Shaping an antibody against a Bacillales transcriptional regulator

Our target is a transcriptional regulator from Bacillales, possibly one domain of it: MIGKNICKIRKKKGLTITELANRAGIAKSYVSNIERDVNKNPSINVIEKIASVLEVDLKTLIDPESANETKLPQLDAEWIDLVNELKESGIKKEEIKEFKTLLEFIKWQNKQ

Our starting binder is an antibody Fv: VH: QITLKESGPTLVKPTQTLTLTCTFSGFVLGGGYESISWIRQPPGKALEWLASIDADDDKFYNPSLKSRLTVTKDTSKNQVVLTMTNMDPVDTATYYCARSEGTITGYWGQGTLVTVSS VL: DIQMTQSPSSLSTSVGDRVTITCRASQDIDNALAWYQQKPGKAPKLLIYDASKLQSGVASRFSGSGSGTDFTFTISSLQPEDVATYFCQQSFSDPETFGQGTKLEIK

The two are predicted to dock like this:
């Protein structure tokens, strides 16, 4: 799944596996294992390196169809309270991006 | 069945150039993700990767040895050739060729001991 | 270059014992680690790839675990034919590098 998405986007960008690997700082053989789905669970750090080279968000690699959605899910009161507590603790918007990236990775990992 | 065999001289003198040939069978170096690697092991010491060549004809070299190494292939003969210049006694080792599919190196030749001495 | 450090350098134990060998990478290599067995005068034999996956035809008493920088190789019950040197190899970043090996002997 993720390997097919990486391969599609890489080819659309006109990059060889070698060019992607060099720019990501990863061995060509290791990137090849990911694209072939031999390595089905690369770490979030590796996926983010690949996404950065391809100039796409992590979500685009994991689930390209849901990456186009901007809908907010309905939240119950416990979740709203947690969000408000985080906001009041002084967490900045830049830090929220890191939490969202981690959440998307956790969601993807649980579906495996 | 997949096999690999190293061939070449077993004794070379300091400053000479070593040429080793890996002859393989049971696969074709053209399936997209296969590669042949040259790896050496000095007596009693750790393995050291030297060079690799893959189906795309991409070549990879250990940076510490890159100026001395050349790897080439002849797919019609099922051969990969390693050339290593300016040999020194510290280069005495068993030299292996091995086949990888991606990161998985599952098939090794028997190795050939190359001794570098006067 | 990524350095691979194995521990212990040698180990002597009894048939039936559980054997544990560790490998530490000098930087994060994800799961790109393999374990090999090498008997005197022979080429290395691949046992474990991707840190934890058993190579086809390898006995199930061999296993591996870990990710990132700390990796463990285990023989659940040592057999006489397991006397060999064992070493790890990273393939995350070129150049591929190998651990110095662990000699395993039977008391």
């Amino acid at each position: 799944m993720i390997g097919k998405n990486i391969c599609k986007i890489r080819k659309k960008k006109g990059l060889t596996i070698t060019e992607l690997a060099n720019r990501a700082g990863i061995a060509k053989s290791y990137v090849s294992n990911i694209e072939r789905d031999v390595n089905k669970n690369p770490s979030i750090n590796v996926i983010e390196k690949i996404a950065s080279v391809l100039e796409v968000d992590l979500k685009t690699l994991i689930d390209p169809e849901s990456a186009n959605e901007t809908k907010l899910p309905q939240l119950d009161a416990e979740w709203i309270d947690l969000v408000n507590e985080l906001k009041e603790s002084g967490i900045k918007k830049e830090e929220i991006k890191e939490f969202k990236t981690l959440l998307e990775f956790i969601k993807w990992q649980n579906k495996q | 069945q997949i096999t690999l065999k190293e061939s070449g001289p077993t004794l070379v003198k300091p400053t000479q150039t070593l040429t080793l040939t890996c002859t393989f069978s049971g696969f074709v170096l053209g399936g997209g993700y296969e590669s042949i690697s040259w790896i050496r092991q000095p007596p009693g010491k750790a393995l050291e990767w030297l060079a690799s060549i893959d189906a795309d004809d991409d070549k990879f070299y250990n940076p510490s040895l890159k100026s001395r190494l050349t790897v080439t292939k002849d797919t019609s003969k099922n051969q990969v050739v390693l050339t290593m210049t300016n040999m020194d006694p510290v280069d005495t080792a068993t030299y292996y060729c091995a086949r990888s599919e991606g990161t998985i190196t599952g098939y090794w030749g028997q190795g050939t001991l190359v001794t570098v001495s006067s | 270059d990524i350095q691979m450090t194995q521990s212990p350098s040698s180990l002597s134990t009894s048939v039936g014992d559980r054997v544990t060998i560790t490998c530490r990478a000098s930087q994060d290599i994800d799961n790109a680690l393999a374990w090999y067995q090498q008997k005197p005068g022979k080429a290395p034999k691949l046992l474990i790839y991707d840190a934890s996956k058993l190579q086809s035809g390898v006995a199930s008493r061999f296993s591996g675990s870990g990710s990132g920088t700390d990796f463990t190789f285990t023989i659940s019950s040592l057999q006489p034919e397991d006397v060999a040197t064992y070493f790890c190899q990273q393939s995350f970043s070129d150049p591929e590098t190998f651990g110095q090996g662990t000699k395993l002997e039977i008391k």

Antibody residues carry H: or L: for the heavy or light chain, and target residues carry no prefix. Numbering is sequential along each chain. All the structures and binding outcomes here come from computation, and none has been measured.

The site is a patch of helices and adjoining loops. Lys28 forms salt bridges with H:Asp54, H:Asp56 and H:Asp58 and rests against H:Phe60, while Arg36 meets H:Tyr33 and H:Glu101. Tyr30 is surrounded by H:Thr103 and light-chain residues including L:Asp30, L:Ala32 and L:Phe92. Each step mutates the best design so far, the working design, and is judged against it.

Step 1 changes L:glutamate 96 to phenylalanine, which is expected to enhance affinity. The glutamate, in CDR-L3, has no lasting contact with the target, whereas the ring settles against Ala27. Covering a small nonpolar side chain probably suits this spot better than placing a charge beside it. We keep the mutation.

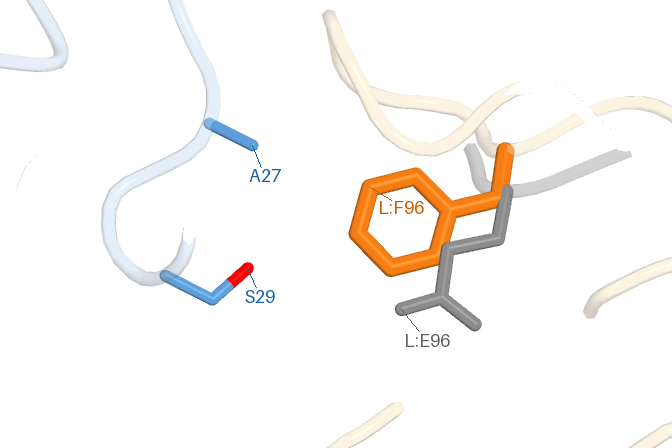
L:glutamate 96 to phenylalanine, with the old side chain gray, the new one orange, and the target's Ala27 and Ser29 blue. Here and below, any dashes link polar atoms that lie close in one sampled model; a bond that most other predictions lack is treated as absent in the text.

Step 2 changes L:aspartate 30 to asparagine, L:alanine 32 to methionine and L:serine 93 to asparagine. Predicted affinity falls sharply. Beforehand, both CDR-L1 residues touch Tyr30, and L:Ser93 hydrogen-bonds to the backbone of Gly25. The variant cannot be placed reliably on the target, so crowding by the long methionine is only a guess. We discard it.

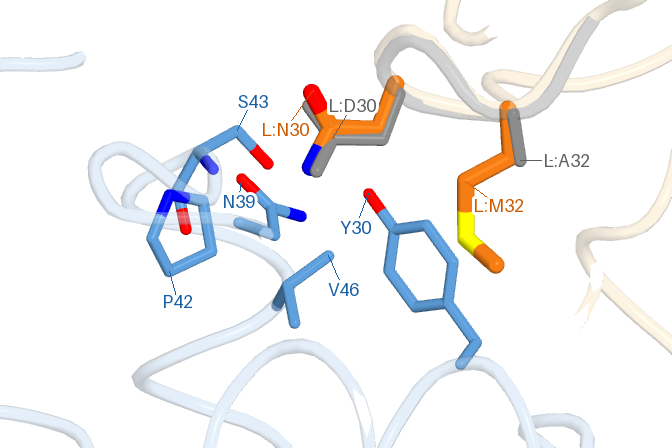
L:aspartate 30 to asparagine and L:alanine 32 to methionine, overlaid on the earlier pose near Tyr30, Ser43 and Val46.

Step 3 takes H:tyrosine 33 to phenylalanine, L:aspartate 30 to glycine and L:phenylalanine 96 back to glutamate, and is expected to reduce affinity greatly. H:Phe33 still lies against Arg36. The glycine, however, gives up hydrogen bonds to Tyr30 and the Ser43 backbone, along with packing on Tyr30 and Val46, and L:Glu96 loses the Ala27 contact. The light-chain losses seem the likelier cause, and the working design stands.

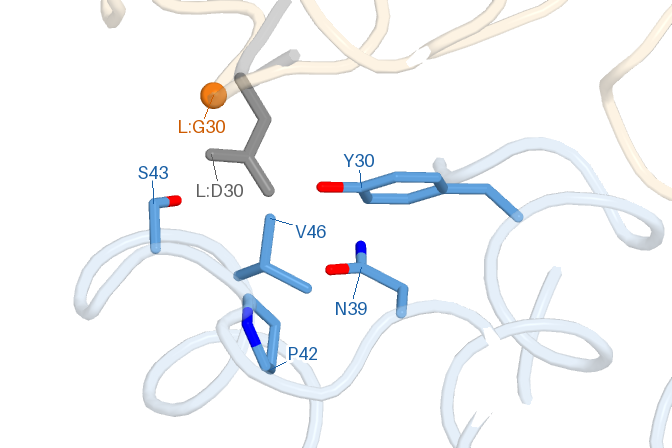
L:aspartate 30 to glycine, near Tyr30, Ser43 and Val46.

In step 4 we change L:serine 93 to alanine and L:aspartate 94 to asparagine, a pair expected to enhance affinity. The serine's hydrogen bond to Gly25 disappears, as does one from L:Asn31 to Tyr30, and position 94 only grazes Ala27 either way. The contacts do not explain the gain. Both mutations go forward.

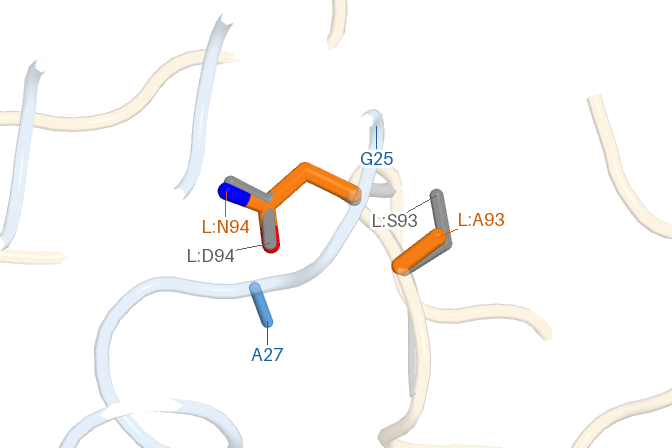
L:serine 93 to alanine and L:aspartate 94 to asparagine, beside Gly25 and Ala27.

Step 5 changes H:aspartate 58 to lysine and L:phenylalanine 92 to aspartate. A large loss of affinity is expected. H:Asp58 had bonded to Thr18 and Lys28, while the ring of L:Phe92 lay against Ile26, Tyr30 and Val46. No trustworthy pose emerges, but a positive charge facing Lys28 and an acid on a nonpolar patch could each be costly. Neither is kept.

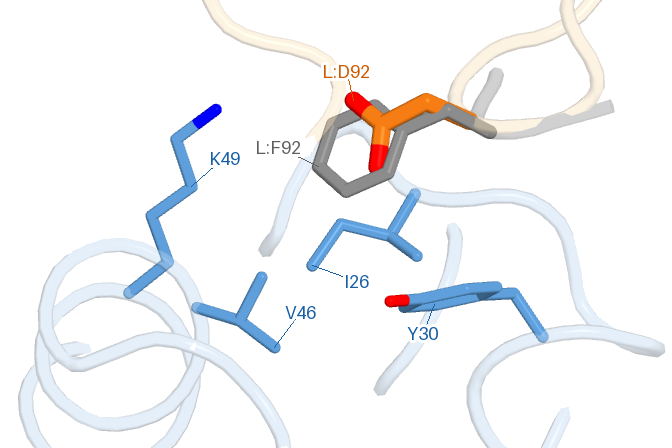
L:phenylalanine 92 to aspartate, overlaid on the earlier pose among Ile26, Tyr30, Val46 and Lys49.

Step 6 changes H:aspartate 56 to glutamate, H:aspartate 58 to asparagine and H:phenylalanine 60 to methionine. This is expected to reduce affinity severely. All three original CDR-H2 residues engage Lys28, and the variant's placement is uncertain. Each swap looks mild, yet together they alter reach, charge and shape around one lysine, which may be too much. We leave them behind.

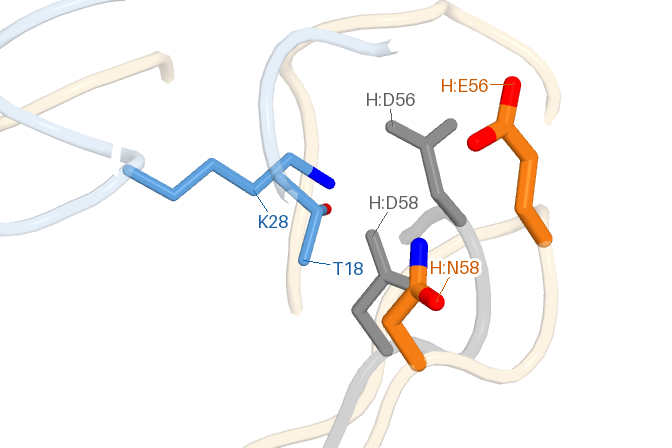
H:aspartate 58 to asparagine and H:aspartate 56 to glutamate, with Thr18 and Lys28.

Step 7, H:tyrosine 33 to tryptophan, is expected to reduce affinity. The larger CDR-H1 ring still covers Arg36 and also reaches Val38, while L:Asn31 regains its bond to Tyr30. These added contacts leave the loss unexplained, and the tyrosine stays.

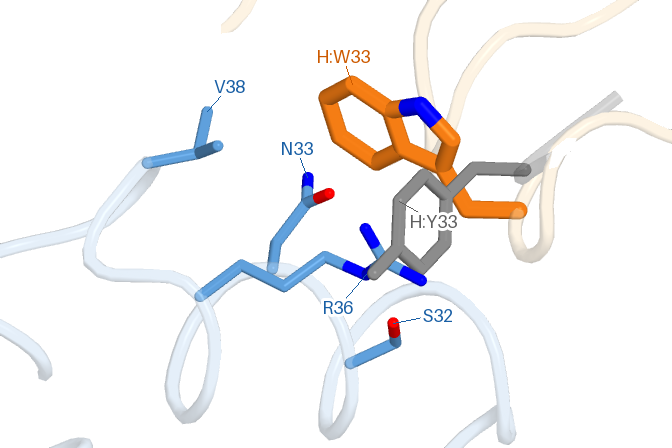
H:tyrosine 33 to tryptophan, near Ser32, Asn33, Arg36 and Val38.

Step 8 combines H:glycine 30 to asparagine, H:alanine 55 to serine and L:alanine 32 to valine. Predicted affinity rises. Neither heavy-chain position holds a contact with the target, before or after. The valine sits against Tyr30 as the alanine did and may fill that space more snugly, though its contribution is not isolated. All three join the working design.

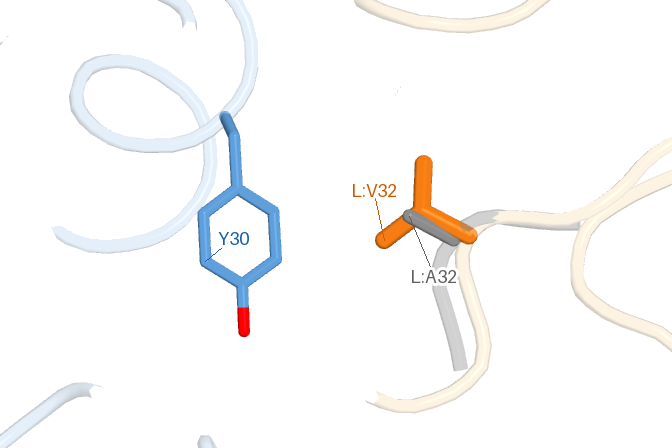
L:alanine 32 to valine, beside Tyr30.

Step 9 changes H:glycine 31 to asparagine and L:alanine 93 to threonine, with a steep drop in expected affinity. The heavy-chain residue makes no stable target contact in either form. The threonine restores a hydrogen bond to the Gly25 backbone, but L:Asp30 stops packing against Tyr30. A branched side chain or the loss of a flexible glycine might distort a loop. We drop the pair.

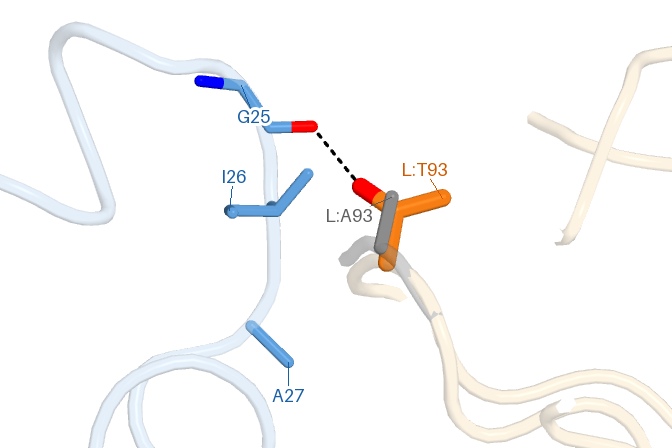
L:alanine 93 to threonine, with Gly25, Ile26 and Ala27.

Step 10 takes L:valine 32 to threonine and L:phenylalanine 92 to tyrosine. Together they are expected to reduce affinity. Both retain their earlier contacts, and the tyrosine adds a hydrogen bond to Lys49. Each brings a hydroxyl into the packing around Tyr30, where shedding water may cost more than the new bond repays. The working design is unchanged.

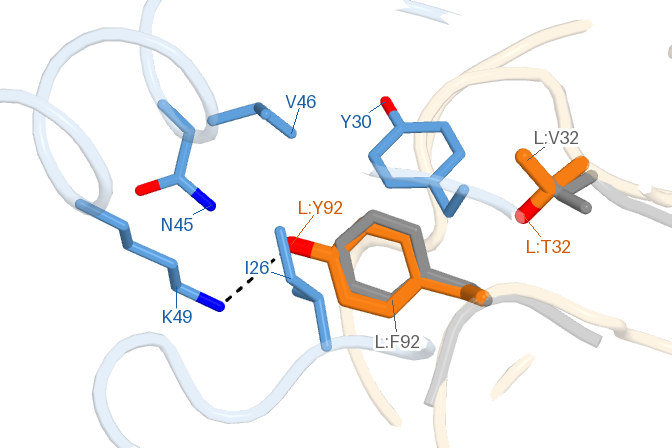
L:phenylalanine 92 to tyrosine and L:valine 32 to threonine, near Ile26, Tyr30, Val46 and Lys49.

With step 11, H:phenylalanine 60 to tyrosine and L:alanine 93 to isoleucine, modelled affinity is much lower. Where the phenylalanine pressed against Lys28, the tyrosine merely brushes it and Thr18. The isoleucine, despite its bulk, only skims Gly25 through Ala27, as the alanine did. Looser packing on Lys28 may contribute, and a salt bridge gained between H:Glu101 and Arg36 does not rescue the variant. We set it aside.

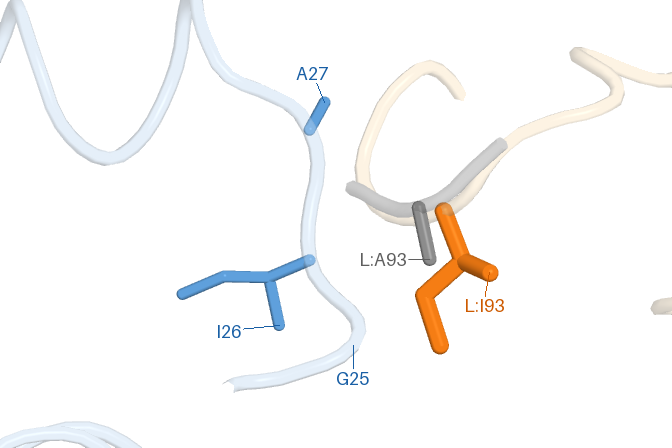
L:alanine 93 to isoleucine, alongside Gly25, Ile26 and Ala27.

Step 12 changes H:tyrosine 33 to glutamine and is expected to leave affinity about the same. Glutamine still lies along Arg36 and adds hydrogen bonds to it and to Ser32. Polar contacts can apparently stand in for the ring, but without a clear gain we retain tyrosine.

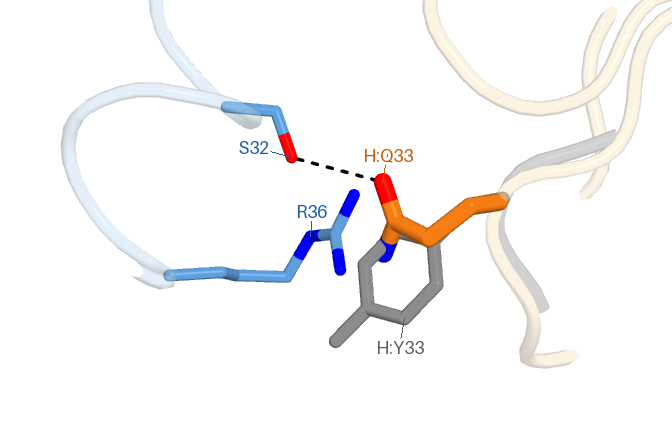
H:tyrosine 33 to glutamine, with Ser32 and Arg36.

Step 13, L:aspartate 28 to serine, makes little difference to predicted affinity. The aspartate's glancing contacts with Ser43 and Asn45 vanish, and L:Asp30 picks up a hydrogen bond to Ser43. This position seems peripheral, and the working design keeps its aspartate.

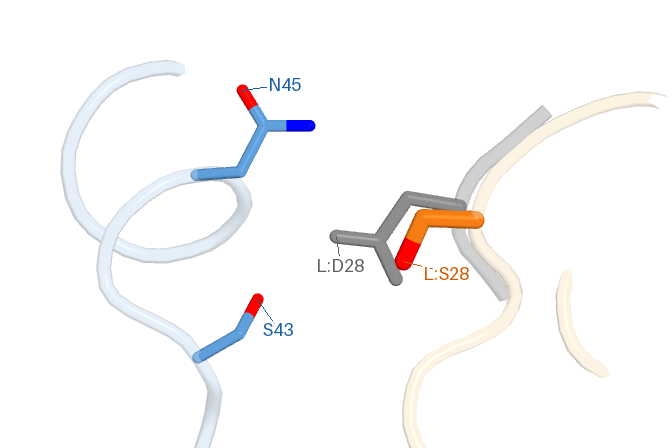
L:aspartate 28 to serine, near Ser43 and Asn45.

Step 14 changes H:phenylalanine 60 to aspartate and H:glycine 102 to threonine, and is expected to reduce affinity substantially. The ring's contact with Lys28 is lost, and the new acid forms no salt bridge in its place. In CDR-H3, the threonine packs against Asn33, which the glycine only grazed, and H:Tyr33 gains contact with Ser32. The missing ring or strain from replacing glycine could outweigh these additions. We keep neither mutation.

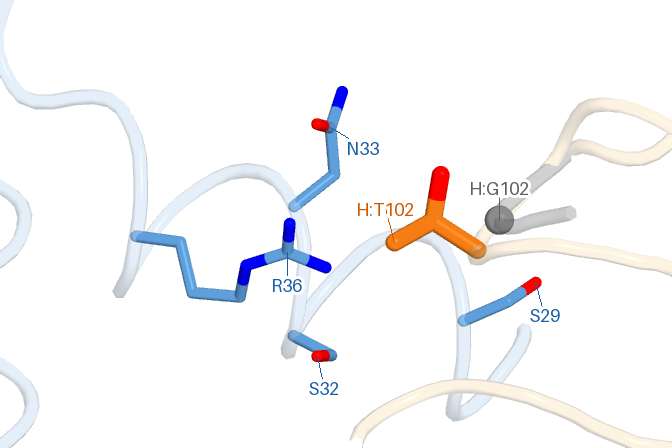
H:glycine 102 to threonine, among Ser29, Ser32, Asn33 and Arg36.

Step 15 takes H:aspartate 54 to alanine. Expected affinity declines. A salt bridge to Lys28 goes, and the alanine offers no lasting contact in return. As a single mutation, this is our cleanest evidence that the acid matters even with two others on the same lysine, so the aspartate remains.

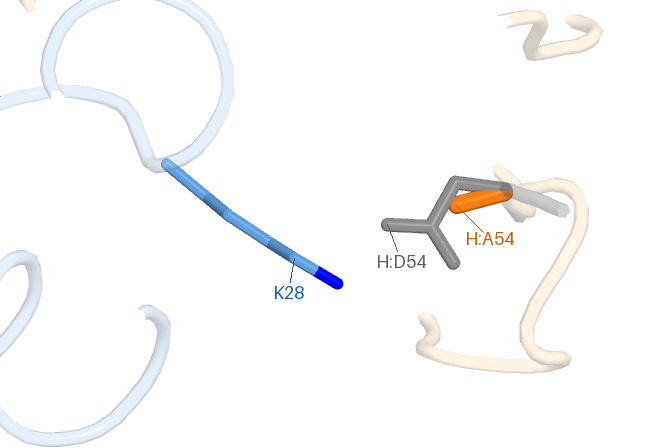
H:aspartate 54 to alanine, beside Lys28.

Step 16 pairs H:aspartate 54 to asparagine with H:glycine 102 to serine. The prediction is far weaker binding. We have no dependable pose, but asparagine lacks the charge that paired with Lys28, and serine adds a side chain where glycine lay close to Ser29, Asn33 and Arg36. Either could contribute, and both are discarded.

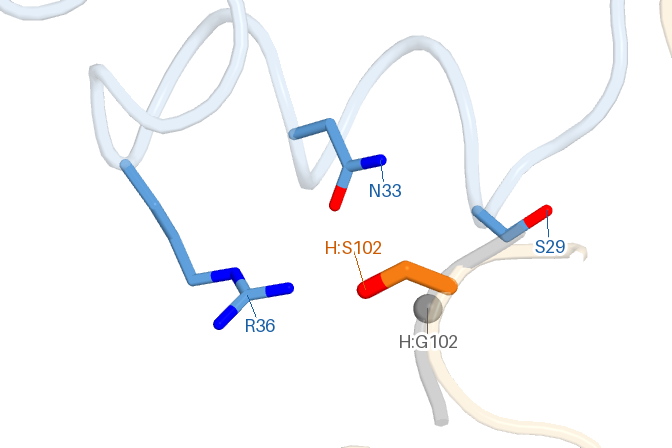
H:glycine 102 to serine, overlaid on the earlier pose near Ser29, Asn33 and Arg36.

Step 17 changes H:phenylalanine 60 to asparagine, L:valine 32 to alanine and L:phenylalanine 92 to tyrosine. The combination is expected to reduce affinity. The alanine still touches Tyr30, the tyrosine adds its bond to Lys49, and L:Asp30 and L:Asn31 gain contacts with Val46 and Tyr30, respectively. The asparagine, though, loses hold of Lys28, which plausibly outweighs those gains. The working design stands.

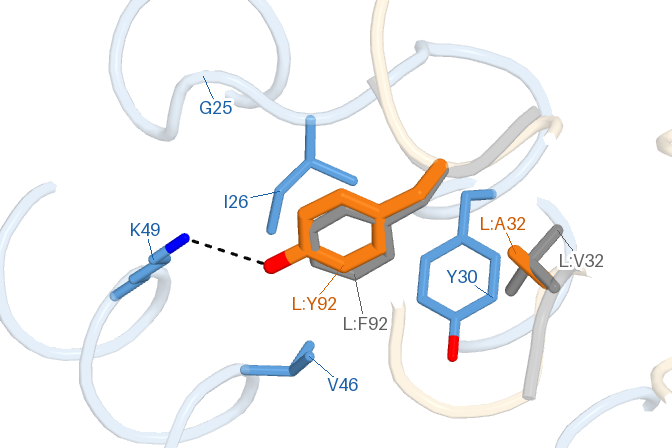
L:phenylalanine 92 to tyrosine and L:valine 32 to alanine, near Ile26, Tyr30, Val46 and Lys49.

The best design overall is therefore the one from step 8: VH: QITLKESGPTLVKPTQTLTLTCTFSGFVLNGGYESISWIRQPPGKALEWLASIDSDDDKFYNPSLKSRLTVTKDTSKNQVVLTMTNMDPVDTATYYCARSEGTITGYWGQGTLVTVSS VL: DIQMTQSPSSLSTSVGDRVTITCRASQDIDNVLAWYQQKPGKAPKLLIYDASKLQSGVASRFSGSGSGTDFTFTISSLQPEDVATYFCQQSFANPFTFGQGTKLEIK

It carries H:Asn30, H:Ser55, L:Val32, L:Ala93, L:Asn94 and L:Phe96. Its interface is modelled with confidence, and its predicted affinity is far above that of the start.

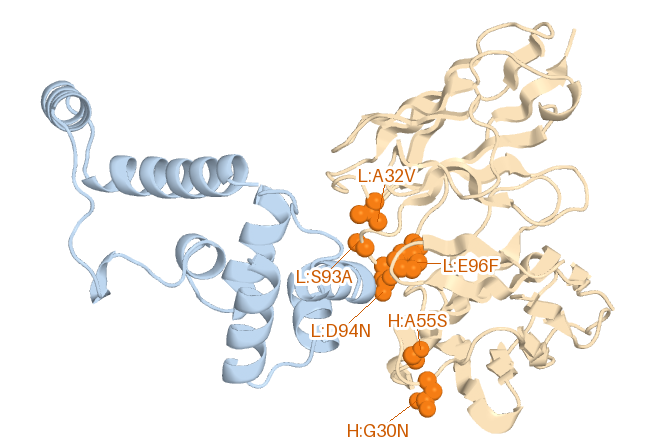
The whole final complex, with the target pale blue, the binder pale orange, and side chains that differ from the start as orange spheres.

So what does this target want? Around Lys28, the predictions favor the short acids H:Asp54, H:Asp56 and H:Asp58, backed by the ring of H:Phe60. Around Tyr30, they favor compact, nonpolar L:Val32 and aromatic L:Phe92, which also covers Ile26 and Val46, with L:Phe96 nearby on Ala27. The small polar residues L:Asp30 and H:Thr103 supply hydrogen bonds to Tyr30 and Asn33, respectively. Against Arg36, H:Tyr33 and H:Gln33 serve about equally, while tryptophan fares worse.

The predictions disfavor removing acids or the ring beside Lys28, adding polarity at L:Val32 and L:Phe92, and enlarging H:Gly102 or L:Ala93, although most of that evidence comes from combined mutations. An extra hydrogen bond, by itself, is a poor guide to predicted affinity at this site.